# Designing a minibinder against ribonuclease VapC

The target was the ribonuclease VapC from Cytophagales, and the starting design was a helical minibinder of 86 residues.

Target sequence: MKERLFCDTNALIRLLEGDALVSALLAEKRIYISAITEMEMQCKPNIKASERAIIRDLLSYCIIVDLTDAIKDRAIKVRLSTRLKLMDAIVGASAIEAGLPLVTADEKFSSLRGTDVIMLPQR

Starting binder: QSLEDEYDEKLEEIFKDFKKDLKKLRENGSTKEENKKLAEKYQERMEKAMEEFAKEVKKNGGEVSEKDYGVFRHYMFLLMNMASQQ

Predicted starting complex, target first:
């Protein structure tokens, strides 16, 4: 059984950029992402077709966690108990409800409770 | 069209071929080991493409950028990790 990890948008961008540490961390893992991250990765204007294609290929490798009622309820609790903005609270709530560690480069997730946070080092 | 654009398009074409071959291999009941061997074959093709690109960039007085190495490493990641899925 392969290990399962939840990634936020910043972590996935580092993977897309070929970051050696992130690539090693995520190698042979099942990567879960929020529907928020799926959208954010595709909201990059004025990129060339090859870049858009590689993003789509990466997303096809990921398991996308939809915004369920349970995740909405959790996101409200996360938003009210942290300084996270709503979109980040949804990402955190998705990782909590999936029961998966959250891999992130964003220090604001250090206040998240309910799952382990794997903090990527600053560049 | 720049050398970088031609290189990006070449990697994309190699990856498209990989996806087609992987799909066919899986439809025929392939094992994870067989899928990984396919990924290794395509990793070798990506490596050759990078070597050719590096030679062309040097001929023009430049160096391969960190961005181009990053794209190469990302494709190397995708090849092996998609092949390793069930």
């Amino acid at each position: 059984m392969k290990e399962r990890l939840f990634c936020d948008t910043n972590a996935l961008i580092r993977l897309l950029e070929g970051d050696a540490l992130v690539s090693a961390l995520l190698a042979e893992k099942r990567i879960y992402i929020s529907a928020i991250t799926e959208m954010e990765m595709q909201c990059k204007p004025n990129i060339k077709a090859s870049e858009r294609a590689i993003i789509r290929d990466l997303l096809s490798y990921c398991i996308i966690v939809d915004l369920t009622d349970a995740i909405k309820d959790r996101a409200i609790k996360v938003r009210l108990s942290t300084r996270l903005k709503l979109m980040d609270a949804i990402v955190g709530a998705s990782a909590i409800e999936a029961g998966l560690p959250l891999v992130t480069a964003d220090e604001k997730f250090s206040s998240l409770r309910g799952t382990d946070v794997i903090m990527l080092p600053q560049r | 069209q720049s050398l970088e654009d031609e290189y990006d398009e070449k990697l994309e074409e190699i990856f498209k071929d990989f996806k087609k071959d992987l799909k066919k291999l899986r439809e025929n009941g392939s094992t994870k080991e067989e899928n990984k061997k396919l990924a290794e074959k395509y990793q070798e093709r990506m490596e050759k493409a990078m070597e050719e690109f590096a030679k062309e960039v040097k001929k023009n007085g430049g160096e391969v950028s960190e961005k181009d190495y990053g794209v190469f490493r990302h494709y190397m990641f995708l090849l092996m990790n998609m092949a390793s899925q069930q």

None of these binders was made or assayed, so all structures and outcomes are computed predictions.

The binder's third helix lay across the target, with H74, Y75, F77 and L78 against a largely nonpolar patch formed by target L15, L16, L26, I54, L58 and Y61. Its first helix ran past target S50 and D57, and salt bridges lined the edge. Each variant was built from and compared with the template, meaning the best design so far.

## 1. Position 74

Mutating H to R at position 74 appeared to improve predicted binding. The histidine had touched target L15, L16, I54 and L58 and hydrogen-bonded to the L15 backbone. Arginine kept I54, bonded to the L16 backbone instead and formed a salt bridge with target E51. That charge pairing may have outweighed the lost leucine contacts. This variant became the template.

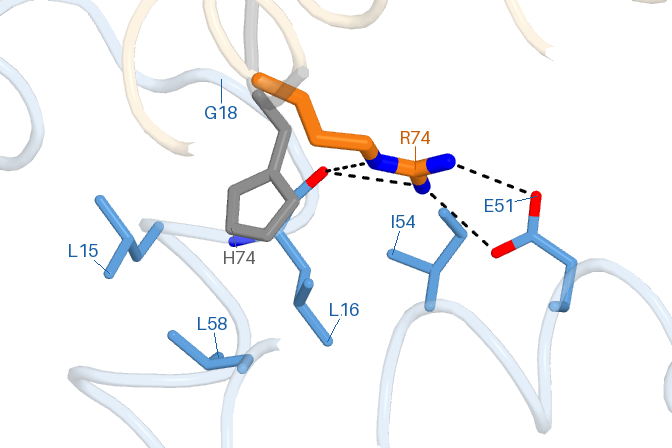
H to R at position 74 near target L15, L16, E51 and I54, with the old side chain gray, the new one orange and target residues blue. These views use one predicted model apiece and draw its polar contacts as dashes; the discussion ignores those that don't recur across predictions.

## 2. Positions 74 and 75

In this binder, R to P at position 74 with Y to L at position 75 sharply reduced predicted binding. Proline touched target L16 and I54 but lost the hydrogen bond and salt bridge, while leucine kept the tyrosine's contact with I54. Proline disrupts helices, making it the likelier cause, although the pair was not separated.

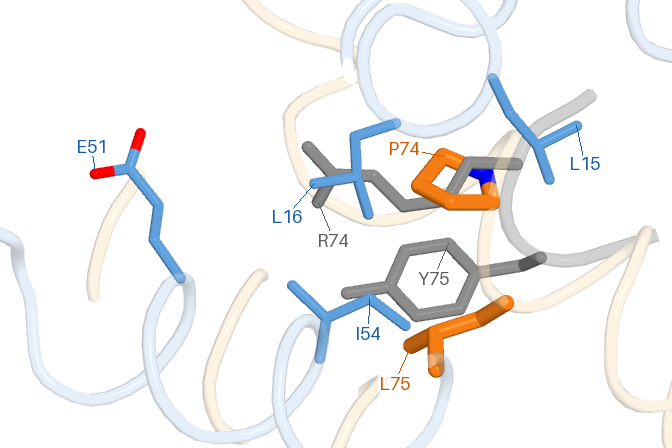
R to P at position 74 and Y to L at position 75, beside target L16, E51 and I54.

## 3. Positions 12 and 77

For E to P at position 12 with F to M at position 77, predicted affinity was severely compromised. Position 12 lost its hydrogen bond to target S50. Phenylalanine had reached target L15, L26 and A27, whereas methionine reached only L15. Both a proline in the first helix and the missing ring could have contributed.

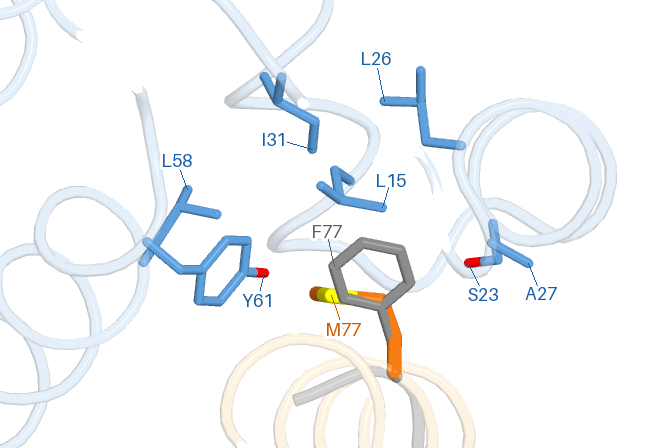
F to M at position 77, with target L15, L26 and A27.

## 4. Positions 12 and 75

Judged against the template, E to K at position 12 with Y to F at position 75 conferred essentially no change in predicted binding. Lysine kept the hydrogen bond to target S50, touched I54 and paired with E51. Phenylalanine met I54 as tyrosine had. The added contacts brought no evident benefit, and the template stayed.

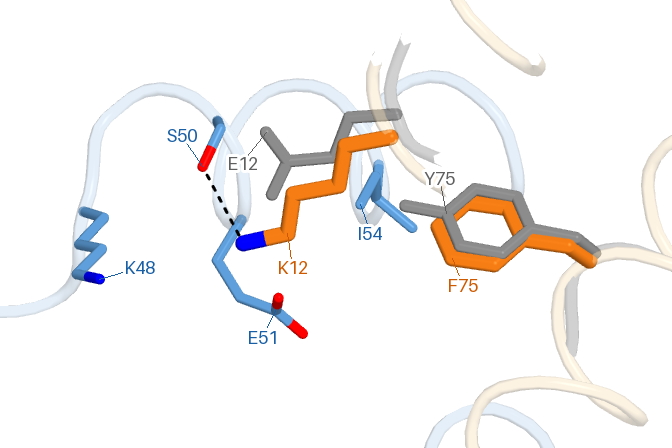
E to K at position 12 and Y to F at position 75, near target S50, E51 and I54.

## 5. Positions 74 and 85

The model indicated that R to I at position 74 with Q to L at position 85 strengthened the interface. Isoleucine gave up arginine's polar bonds and nestled against target L15, L16 and I54. Leucine lost glutamine's hydrogen bond to the target S60 backbone but lay against R30 and Y61. Covering nonpolar surface plausibly repaid those losses, though neither mutation can be credited alone. Both entered the template.

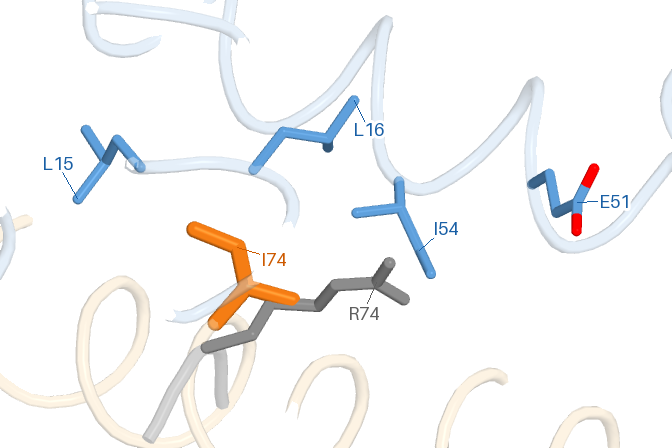
R to I at position 74, among target L15, L16, E51 and I54.

## 6. Positions 12 and 67

With E to R at position 12 and K to D at position 67, the binder was predicted to hold the target less firmly. Arginine only grazed target A53, which glutamate had rested against. Aspartate lost the lysine's salt bridge to target E51. Since another positive residue had been tolerated at position 12, the charge reversal at 67 was the more plausible cause.

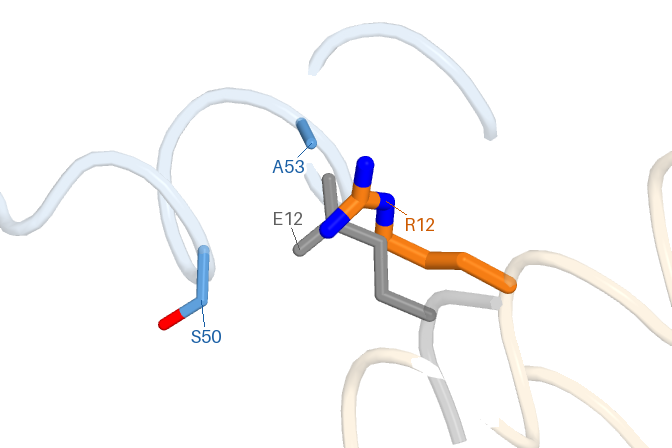
E to R at position 12, beside target S50 and A53.

## 7. Position 70

Mutating G to H at position 70 appeared to impair predicted binding. Glycine had skimmed target L16, E17 and G18. Histidine pressed against E17 and hydrogen-bonded to its backbone, while binder F77 lost contact with target Y61. A bulky side chain here may have nudged the helix out of its preferred position.

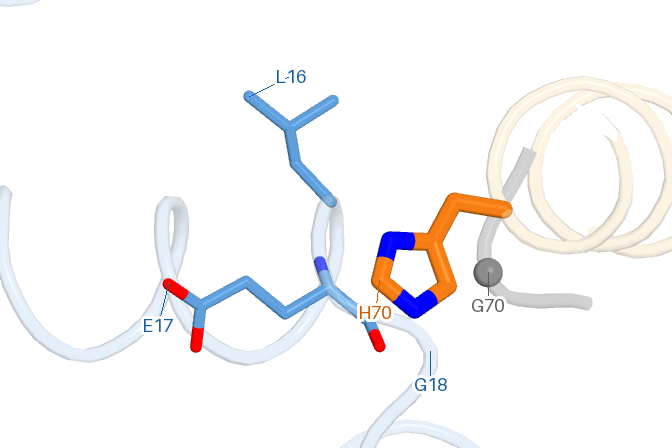
G to H at position 70, facing target L16, E17 and G18.

## 8. Positions 77 and 85

In this binder, F to L at position 77 with L to N at position 85 greatly reduced predicted binding. Leucine at 77 retained target S23 and L26 but lost L15 and Y61. Asparagine at 85 retained R30 and also lost Y61. Both changes withdrew nonpolar contact from the target tyrosine, which may explain the drop.

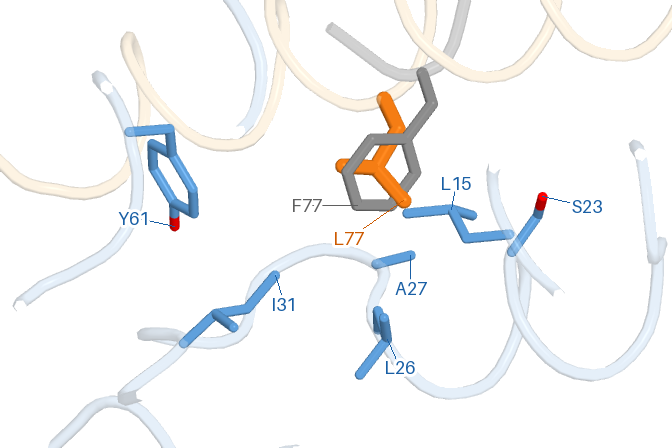
F to L at position 77, with target L15, S23, L26 and Y61.

## 9. Positions 74 and 85

Predicted affinity for I to F at position 74 with L to Q at position 85 was severely compromised. Phenylalanine kept target L15, L16 and I54 and added L58, which binder L78 no longer touched. Glutamine met target R30 and Y61 as leucine had, though with a more polar side chain. The contacts did not explain so large a loss.

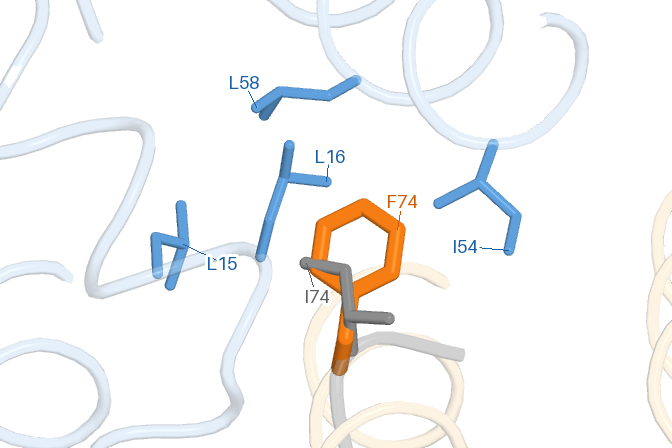
I to F at position 74, among target L15, L16, I54 and L58.

## 10. Positions 77 and 82

Relative to the template, F to I at position 77 with M to L at position 82 conferred far weaker predicted binding. Isoleucine touched target S23 and A27 but lost L15, L26 and Y61. Leucine preserved methionine's contact with Y61. Every replacement of F77 had now accompanied a large loss, implicating the ring, although each came with a second mutation.

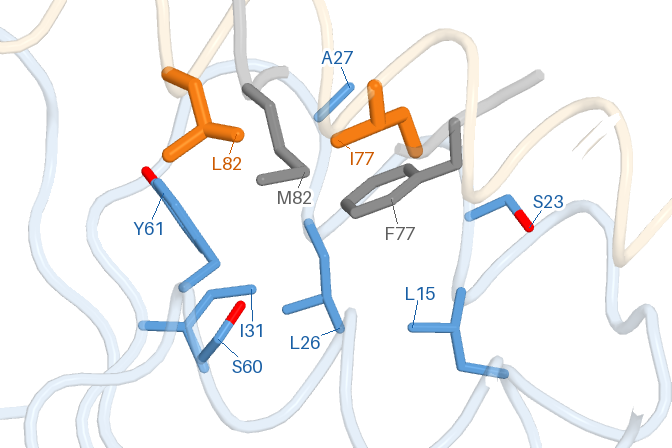
F to I at position 77 and M to L at position 82, near target L15, S23, L26, A27 and Y61.

## 11. Position 81

According to the model, N to M at position 81 greatly weakened the interface. Asparagine had hydrogen-bonded to the target E28 backbone and touched Y61. Methionine touched L58 and Y61 but could not supply that bond. The exposed backbone of this target loop probably needed a polar partner.

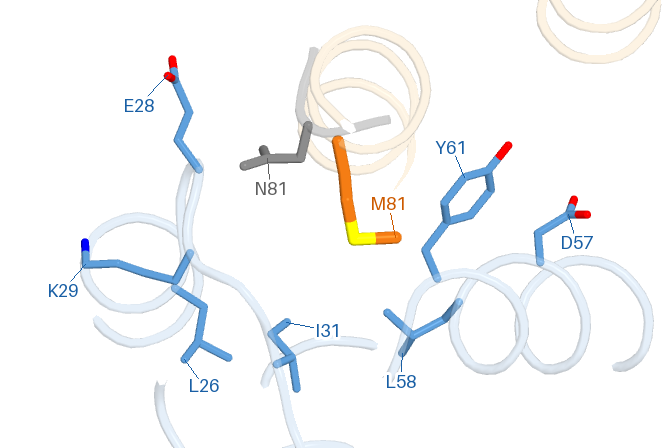
N to M at position 81, with target E28, L58 and Y61.

## 12. Position 78

With L to V at position 78, the binder was expected to hold the target far less firmly. Leucine had spanned target D57 and L58, while valine reached only L58. Valine is shorter and less favorable in a helix, and either property could have mattered.

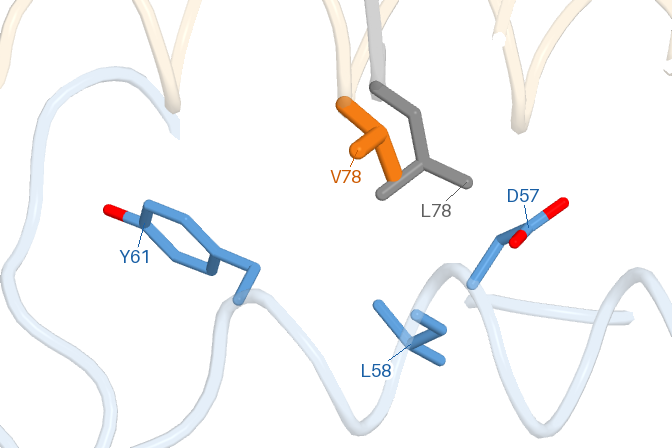
L to V at position 78, beside target D57, L58 and Y61.

## 13. Positions 12 and 82

Mutating E to I at position 12 and M to F at position 82 appeared to improve predicted binding. Glutamate had touched only target A53, whereas isoleucine covered S50, A53 and I54. Phenylalanine kept target Y61 and added S60. Binder Y75 also gained a hydrogen bond to target D57. Broader coverage on both flanks may explain the gain, and both mutations entered the template.

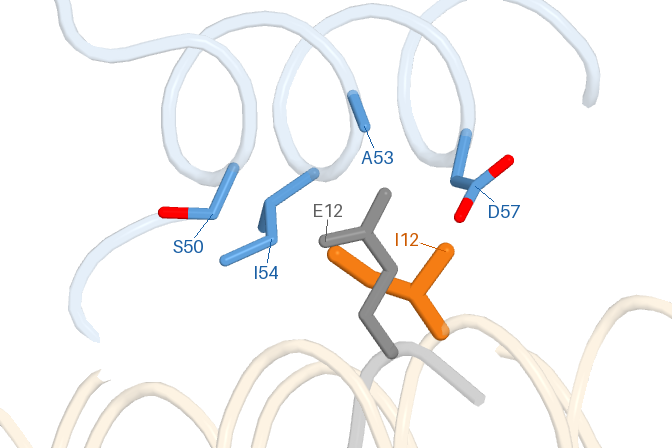
E to I at position 12, against target S50, A53 and I54.

## 14. Position 81

In this binder, N to Q at position 81 did not appreciably alter predicted binding. Glutamine reproduced the asparagine's hydrogen bonds to target Y61 and to the backbone of L26, E28 and K29. Unlike methionine, it preserved the amide group, apparently the important feature. The template kept asparagine.

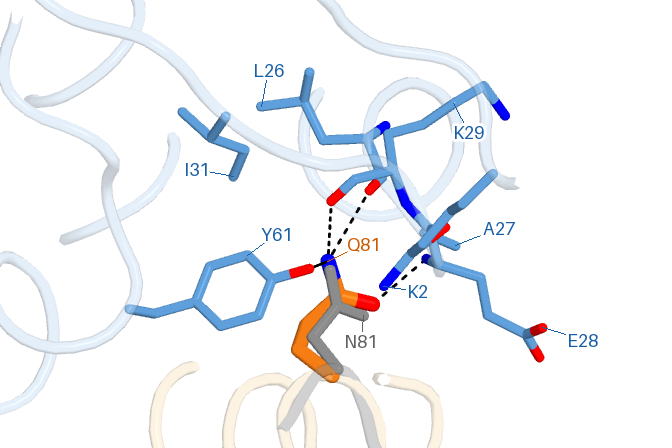
N to Q at position 81, beside target L26, E28, K29 and Y61.

## 15. Positions 74 and 81

Predicted affinity for I to F at position 74 with N to Q at position 81 was essentially unaltered. Phenylalanine added target I54 and L58 to the existing L15 and L16 contacts, while binder L78 lost L58. Glutamine kept the backbone bonds but not the bond to target Y61. This tolerance of F74 cast suspicion on the loss of L85 in variant 9, although the templates differed.

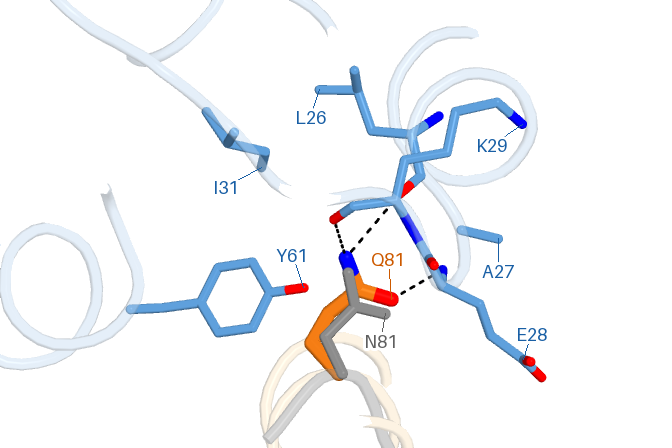
N to Q at position 81, with target L26, E28, K29 and Y61.

## 16. Positions 12 and 74

Compared with the template, I to V at position 12 with I to L at position 74 conferred no clear change in predicted binding. Valine kept only target A53, losing S50 and I54, and leucine met target L15 and L16 as isoleucine had. The wider reach of I12 therefore seemed dispensable.

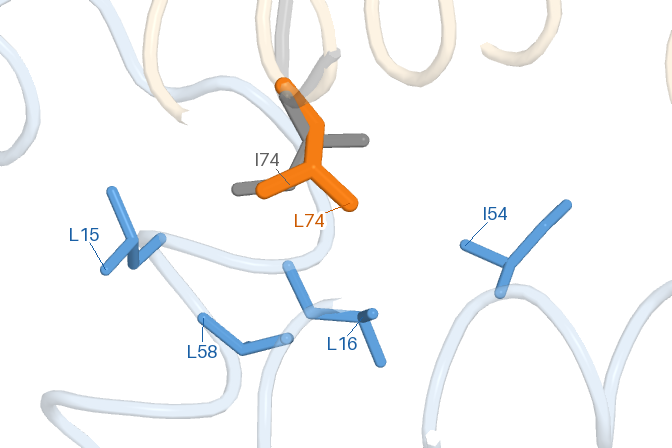
I to L at position 74, near target L15, L16, I54 and L58.

## What this target wants from a binder

The best design was variant 13, predicted to bind far better than the start through a confidently modelled interface. It carried E to I at position 12, H to I at position 74, M to F at position 82 and Q to L at position 85.

Final binder: QSLEDEYDEKLIEIFKDFKKDLKKLRENGSTKEENKKLAEKYQERMEKAMEEFAKEVKKNGGEVSEKDYGVFRIYMFLLMNFASLQ

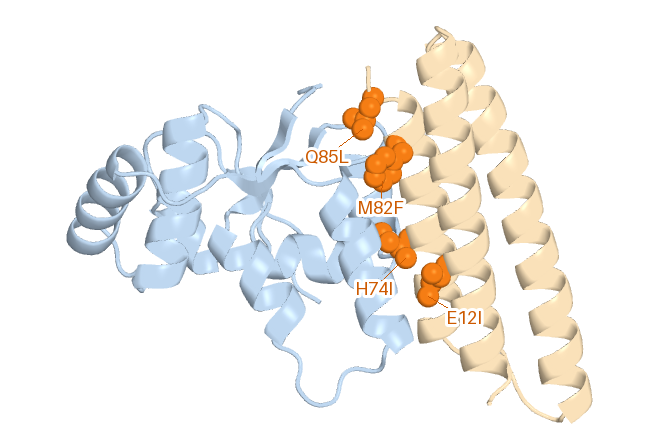
The final complex, with the target pale blue, the binder pale orange and side chains that differ from the start as orange spheres.

The predictions favored an interface carried by the binder's third helix. They favored phenylalanine at 77 against target L15 and L26, leucine at 78 against D57 and L58, and an amide at 81 to bond with the backbone around E28. Position 74 accepted several nonpolar side chains against target L15 and L16. On the flanks, the best design placed a branched nonpolar residue at 12 near target A53, and phenylalanine at 82 and leucine at 85 around Y61, although these gains came only from paired mutations.

The predictions argued against bulk at 70, valine at 78 and methionine at 81. Less directly, they disfavored helical prolines, losing the ring at 77, a polar residue at 85 and an acid at 67 facing target E51. Added contacts alone were no guarantee of better predicted binding.